User: A phenylalanine sits on one helix of the target, a bacterial response regulator receiver protein, amid leucines and isoleucines and with charged residues nearby. How do mutations change a minibinder's fit to this site?

Target: MLAQNRDDLFAVLRHLKLLLVEDDELIRDSLALFFANEGCRLEVQASAEDGLQLVRVREFDVVITDFRLPGMSGLEFLRILQEMQPEAQKILLTAYMNEEVLAEAFRLGVHEFIEKPIATEDIEEALARLIRRRSPTRPTLPGGV

Starting binder: PSERERRIEELEERLAELEQLVADSKVNPETAREMVEILKAKLEASKGDPEEYEQVFGLIEFNFGIIFRAPRNKKRNLEEMEEIREELEELQ

This is the structural model for those sequences.
Amino acid sequence: MLAQNRDDLFAVLRHLKLLLVEDDELIRDSLALFFANEGCRLEVQASAEDGLQLVRVREFDVVITDFRLPGMSGLEFLRILQEMQPEAQKILLTAYMNEEVLAEAFRLGVHEFIEKPIATEDIEEALARLIRRRSPTRPTLPGGV
Amino acid sequence: PSERERRIEELEERLAELEQLVADSKVNPETAREMVEILKAKLEASKGDPEEYEQVFGLIEFNFGIIFRAPRNKKRNLEEMEEIREELEELQ
């Protein structure tokens, strides 16, 4: 109910720690502005290697990475992240989705995909699905615990 | 701290957060407008690459979305701030 509209989505997201790994400065800056405009805490890194350095010292609730990165690929980054922070929710940005990429991503526990070019609605829908999938910790009625 | 005192602290923390968001809502759309100008130049340079052109055009639209949403976000935050101030008056 509350998670069904944009305001409810961002009310939840403001309490979460978000990481973006994206080497394209214009995409990175645009996403940083988007989340800042909604009051969210987004950390940004230009490479998977720098992203991993941050992951070693800080926990994240949601990690968004580009698939194609110079050096370490986004999928390789997410594979290492799964070992270090298994609770982190994973989103993959990609310009092209084929069966092999999808199959490997699903094996790594990638929770959502956003196809480039990025659009506000696609980001919001992916995050809404991701929030909905987090553990259902709501009190049960009647006879709840 | 008592339940009332804990609620006051929560409301004061939320109010400070909202004050910062309102302050940012004046800067962020201006920054997005500057980004659109940079992206327009990049769009022109990308006319020989259809994939890049589409990506850049999408970013222009994305940044316009930021610009258009800022007044609504500011209004929402100001309304919540007023509600919090009213509750704080009742608790104090």

Reply: That residue is target Phe34, and it faces the third of the binder's three helices. Each step is compared with the running best, initially the starting binder. All structures and binding effects here come from computation, not measurement.

User: Take p.Glu17Asn with p.Leu59Phe. Binder Glu17 grazes target Arg14, while Leu59 rests against target Leu26, Ile27 and Ile118.

Reply: This variant is predicted to bind much more weakly, and no reliable pose emerges. A rigid ring may crowd the space leucine fills, though either mutation could be responsible.

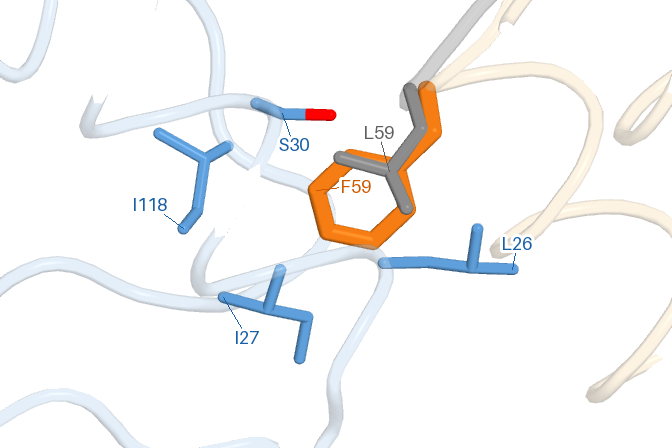
The p.Leu59Phe mutation beside target Leu26, Ile27 and Ile118, with the old side chain gray, the new one orange and target residues blue. Each close-up shows one of several predicted models, with close polar atoms joined by dashes; the discussion ignores those that don't recur across predictions.

User: What about p.Ile66Glu? The isoleucine contacts target Leu33, Phe34 and Asn37.

Reply: The mutation is computed to be unfavorable. Glutamate keeps Phe34 and hydrogen-bonds to Asn37 but loses Leu33. The bond probably cannot repay putting a charge against nonpolar side chains.

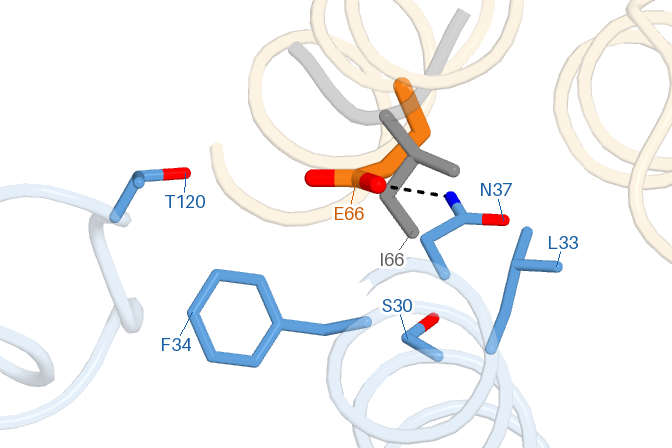
Binder p.Ile66Glu beside target Leu33, Phe34 and Asn37.

User: Next come p.Met35Ala and p.Phe62Lys. Met35 touches target Leu26 and Asp29, and Phe62 nestles among target Ser30, Leu31, Phe34, Ile118, Ala119, Thr120 and Ile123.

Reply: Together they are computed to be strongly unfavorable, leaving the pose uncertain. Burying lysine in a greasy pocket is a likely cost, and shortening Met35 may add to it.

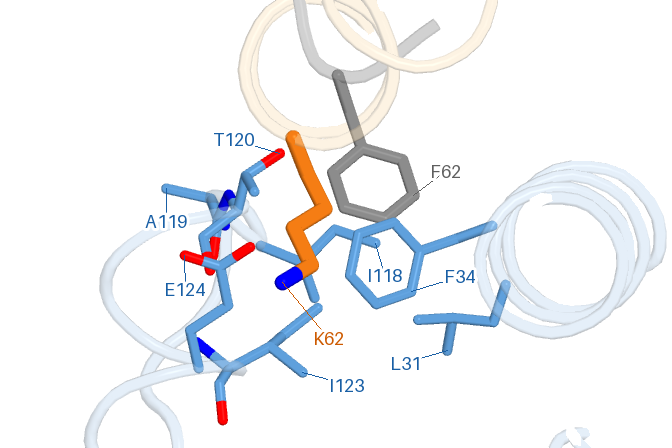
Binder p.Phe62Lys among target Leu31, Phe34, Ile118 and Ile123.

User: How does p.Ile66Gln fare at that same Leu33, Phe34 and Asn37 patch on the target?

Reply: It is predicted to bind more weakly. Like glutamate, glutamine bonds to Asn37 and gives up Leu33. Since it is neutral, lost hydrophobic packing looks like the shared problem.

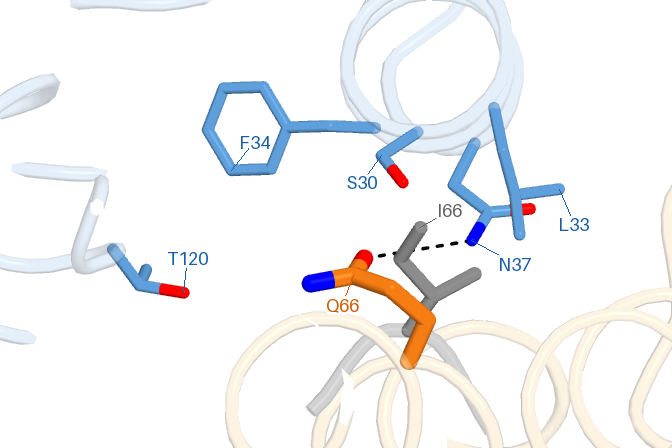
Binder p.Ile66Gln beside target Leu33, Phe34 and Asn37.

User: And p.Leu39Gly, where the leucine leans on target Leu26?

Reply: That is computed to be unfavorable. Glycine hardly reaches target Leu26, and binder Lys42 loses it too. Glycine's flexibility may also loosen the second helix.

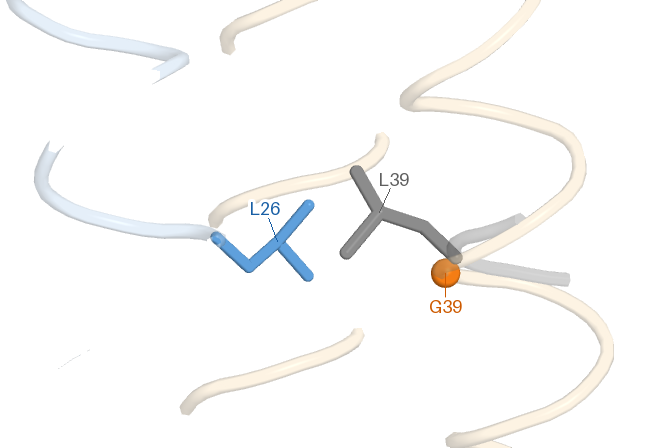
Binder p.Leu39Gly opposite target Leu26.

User: Now p.Ile66Met with p.Arg76Gln. Ile66 covers target Leu33, Phe34 and Asn37; Arg76 forms a salt bridge with target Asp7, near the like-charged target Arg14.

Reply: The pair is predicted to bind far more weakly, with no dependable pose. Glutamine cannot form that salt bridge, and methionine is floppier than isoleucine, but their effects cannot be separated.

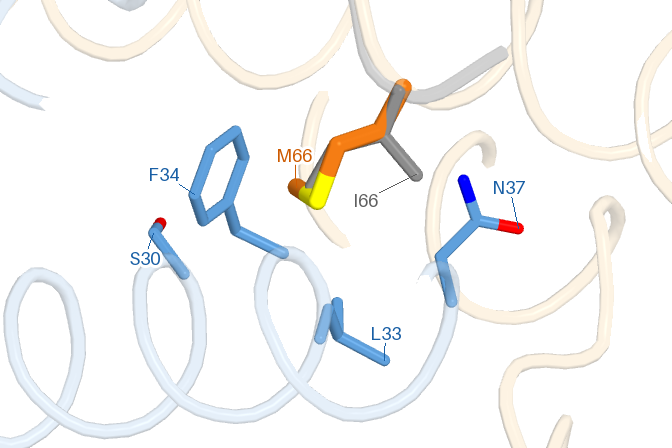
Binder p.Ile66Met near target Leu33, Phe34 and Asn37.

User: What does p.Lys42Phe do? The lysine lies against target Leu26.

Reply: This design is predicted to bind more weakly. The ring still meets target Leu26, but binder Met35 no longer does, so the bulk may disturb neighboring packing.

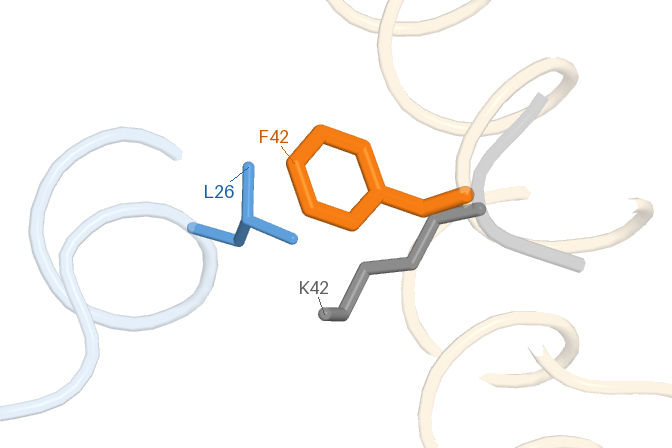
Binder p.Lys42Phe beside target Leu26.

User: Suppose that contact of Lys42 with target Leu26 is altered by p.Lys42Asp, along with p.Ala32Ser, whose alanine brushes target Leu33.

Reply: The combination is computed to be unfavorable. Aspartate scarcely reaches target Leu26, and serine has no lasting contact. Lysine's long carbon chain may be missed, even though binder Glu17 gains a salt bridge to target Arg41.

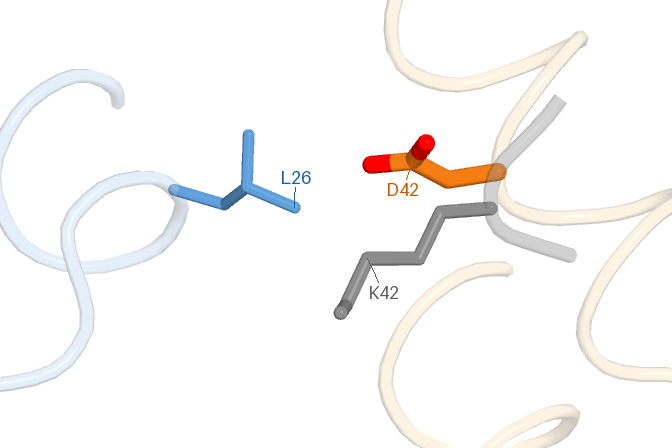
Binder p.Lys42Asp opposite target Leu26.

User: What about p.Phe62Trp, in the target pocket around Leu31, Phe34 and Ile123?

Reply: Tryptophan is computed to be highly unfavorable. It keeps most pocket contacts but loses Ser30. Binder Leu59 also leaves target Ile118, and binder Arg69 loses its salt bridges to target Glu38 and Glu124, suggesting that the larger ring displaces the helix.

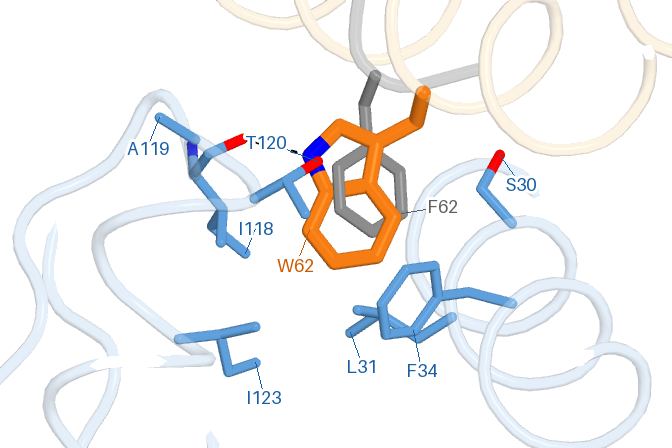
Binder p.Phe62Trp among target Ser30, Leu31, Phe34, Ile118 and Ile123.

User: Consider p.Leu21Phe with p.Asn73Gln. Leu21 touches target Gly39, and Asn73 hydrogen-bonds to target Glu38 and the backbone of target Asn37.

Reply: The result is predicted to bind more weakly. Phe21 keeps Gly39, whereas Gln73 loses the hydrogen bonds. Glutamine's extra length probably misplaces the amide, although this step does not isolate it.

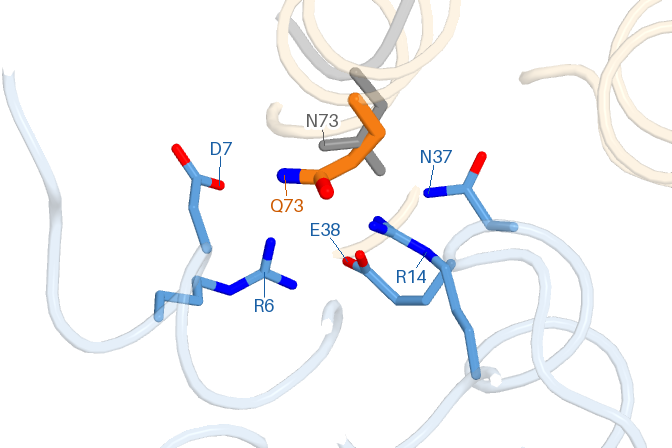
Binder p.Asn73Gln near target Asn37 and Glu38.

User: And p.Glu54Leu, where glutamate only skims target Pro117?

Reply: Predicted binding is essentially unchanged, so the running best stays. Leucine also just skims Pro117, apparently too peripheral for its hydrophobicity to help.

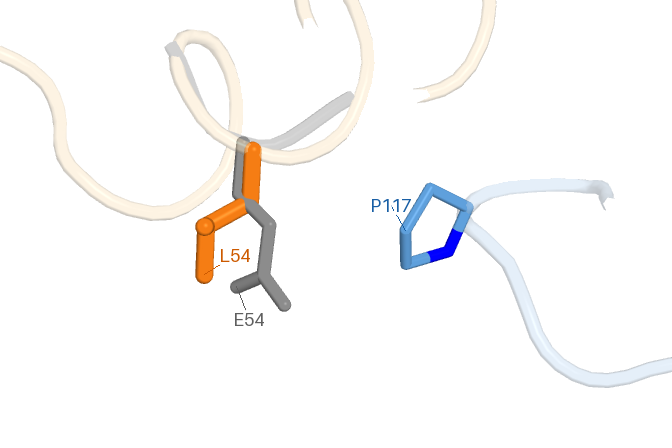
Binder p.Glu54Leu near target Pro117.

User: Next, p.Ile66Met with p.Arg69Gln. Ile66 sits on target Leu33, Phe34 and Asn37; Arg69 lies against target Arg6 and pairs with target Glu38 and Glu124.

Reply: These are computed to be very unfavorable. Met66 retains Leu33 and Phe34, while Gln69 keeps only Arg6. The lost salt bridges are a plausible cause, but methionine appears in both sharply unfavorable pairs involving position 66 and may contribute.

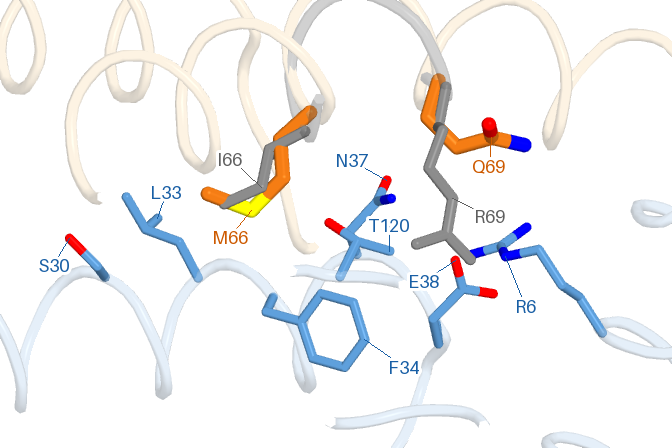
Binder p.Arg69Gln and p.Ile66Met near target Arg6, Leu33, Phe34 and Glu38.

User: How about p.Glu51Gln with p.Leu59Ile? Glu51 is at the fringe of target Ala95, and Leu59 meets target Leu26, Ile27 and Ile118.

Reply: The variant is predicted to bind much more weakly and has no trustworthy pose. Isoleucine branches closer to the backbone, so position 59 may depend on leucine's shape, though neither replacement there comes alone.

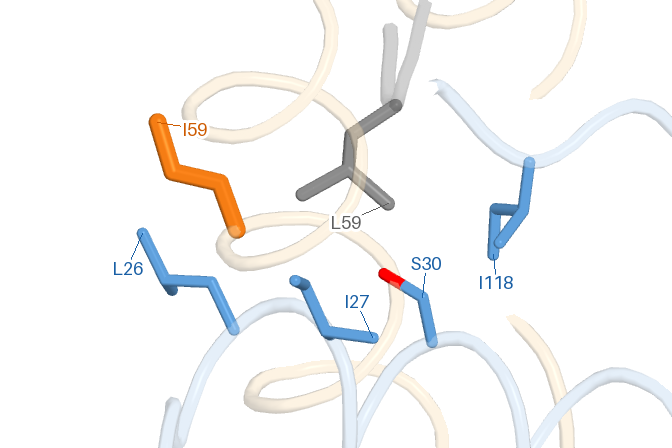
Binder p.Leu59Ile near target Leu26, Ile27 and Ile118.

User: Take p.Ala32Asp with p.Ala70Phe. These alanines lightly touch target Leu33 and Asn37, respectively.

Reply: This step is computed to be strongly unfavorable. Both new residues remain marginal, and binder Met35 loses target Leu26. The contacts do not explain so large an effect.

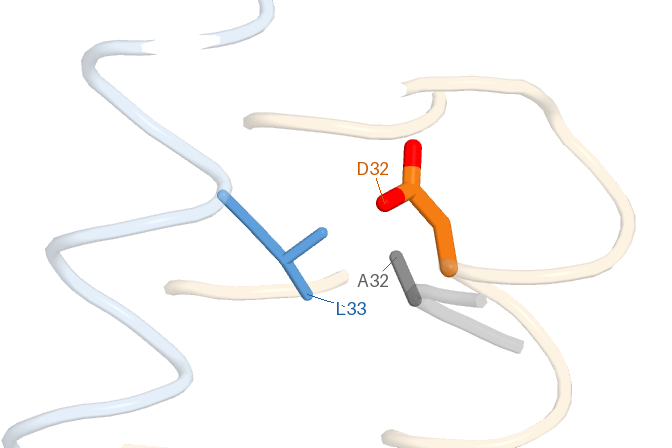
Binder p.Ala32Asp near target Leu33.

User: What of p.Leu39Phe with p.Arg72Gln? Leu39 contacts target Leu26, and Arg72 is near the like-charged target Arg6.

Reply: This binder is predicted to bind more weakly. Gln72 makes no steady contact, and Phe39 holds target Leu26 while binder Met35 loses it. As with Phe42, crowding is possible, perhaps outweighing any relief from repulsion.

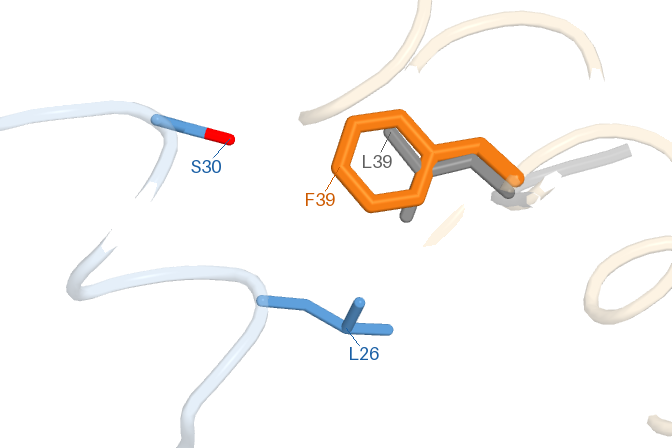
Binder p.Leu39Phe beside target Leu26 and Ser30.

User: Now p.Leu21Phe with p.Val27Leu. Leu21 touches target Gly39, while Val27, in a loop, has no lasting target contact.

Reply: The design is predicted to bind more tightly and becomes the running best. Phe21 spreads over target Ala36, Gly39 and Cys40. Leu27 reaches target Ala32 and Ala36, and its backbone hydrogen-bonds to target Asn37. Binder Glu17 also pairs with target Arg41. Larger nonpolar groups seem to suit this surface of small residues, though neither mutation earns the credit alone.

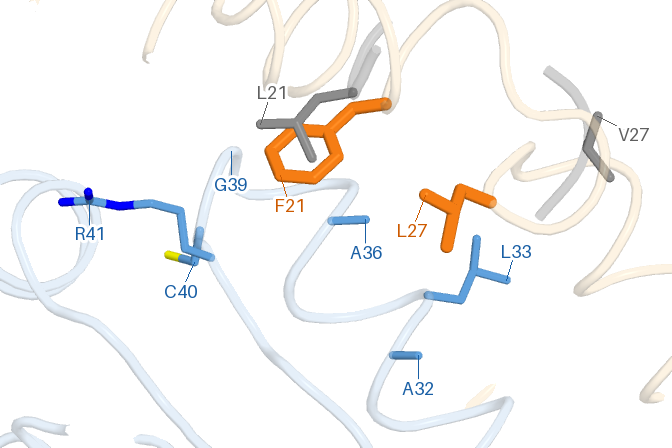
Binder p.Leu21Phe and p.Val27Leu near target Ala32, Ala36, Gly39 and Cys40.

User: On that design, what about p.Lys26Leu with p.Ile38Lys? Binder Lys26 grazes target Leu33, and Ile38 grazes target Leu26.

Reply: The pair is computed to be favorable, and both carry forward. Binder Leu26 settles on target Leu33, while Lys38 contacts target Leu26 and forms a salt bridge with target Glu25. Matching nonpolar with nonpolar and positive with negative plausibly helps, although binder Leu27 gives up target Ala36 and Asn37.

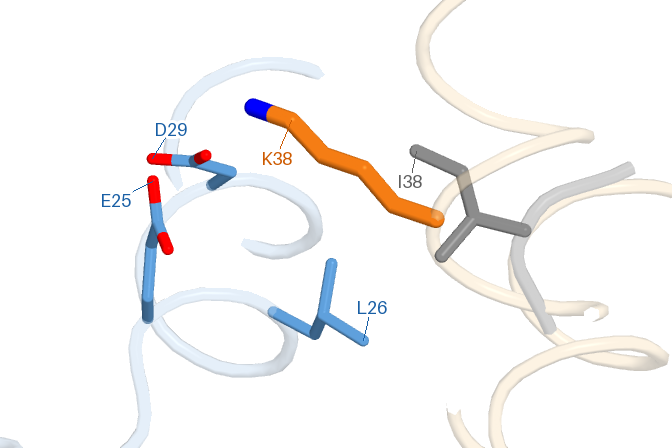
Binder p.Ile38Lys near target Glu25, Leu26 and Asp29.

User: And p.Asn28Asp? That loop asparagine makes no steady contact with the target.

Reply: The variant is predicted to bind more tightly, making it the running best. Asp28 has no steady contact either, but binder Leu26 gains target Ala36 and a backbone hydrogen bond to target Asn37, and binder Thr31 meets target Leu33. Lys38 loses its contacts. The benefit may be indirect, through the shape of the loop.

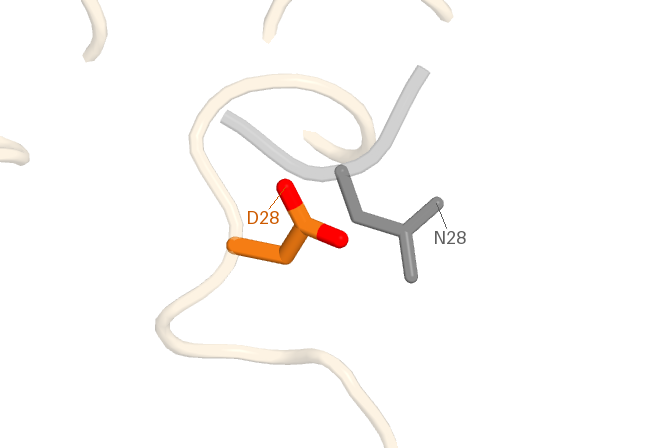
Close-up of binder p.Asn28Asp.

User: What does p.Phe62Met do, where the ring spans the target pocket from Ser30, Leu31 and Phe34 to Ile118, Ala119, Thr120 and Ile123?

Reply: It is computed to be about neutral, and Phe62 stays. Methionine keeps only Ser30, Leu31 and Phe34, while binder Glu54 and Gln55 gain contacts with target Pro117 and Ile118, respectively, perhaps compensating. An aromatic ring seems dispensable in this design.

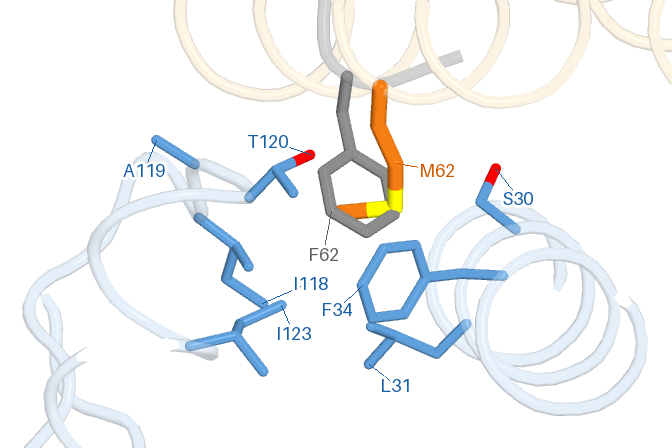
Binder p.Phe62Met among target Ser30, Leu31, Phe34, Ile118 and Ile123.

User: Which design is best overall?

Reply: The one carrying p.Leu21Phe, p.Lys26Leu, p.Val27Leu, p.Asn28Asp and p.Ile38Lys. It is predicted to bind far more tightly than the start, with a confidently modelled interface.

Final binder: PSERERRIEELEERLAELEQFVADSLLDPETAREMVEKLKAKLEASKGDPEEYEQVFGLIEFNFGIIFRAPRNKKRNLEEMEEIREELEELQ

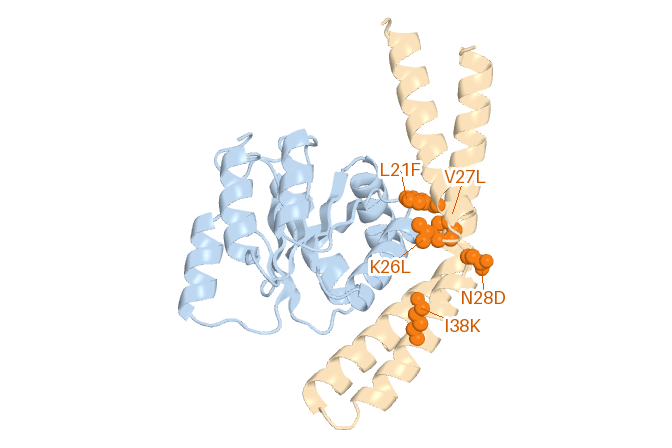
The final complex, with the target pale blue, the binder pale orange and the mutated side chains as orange spheres.

User: So what does this target want from a binder?

Reply: The predictions favor a closely fitted hydrophobic center: phenylalanine or methionine at binder position 62, isoleucine at 66 against target Leu33 and Phe34, and probably leucine at 59. Binder Leu39 and Lys42 cover target Leu26.

At the edge, they favor binder Phe21 and Leu26 over target Gly39, Ala36 and Leu33, with Leu27 and Asp28 in the loop. They also lean toward keeping binder Asn73 by target Glu38, and Arg69 and Arg76, though the evidence comes from paired mutations and those arginines' original salt bridges are absent from the final model.

They disfavor tryptophan and probably lysine at 62, polar side chains at 66, glycine at 39, and added rings or shortened side chains around target Leu26.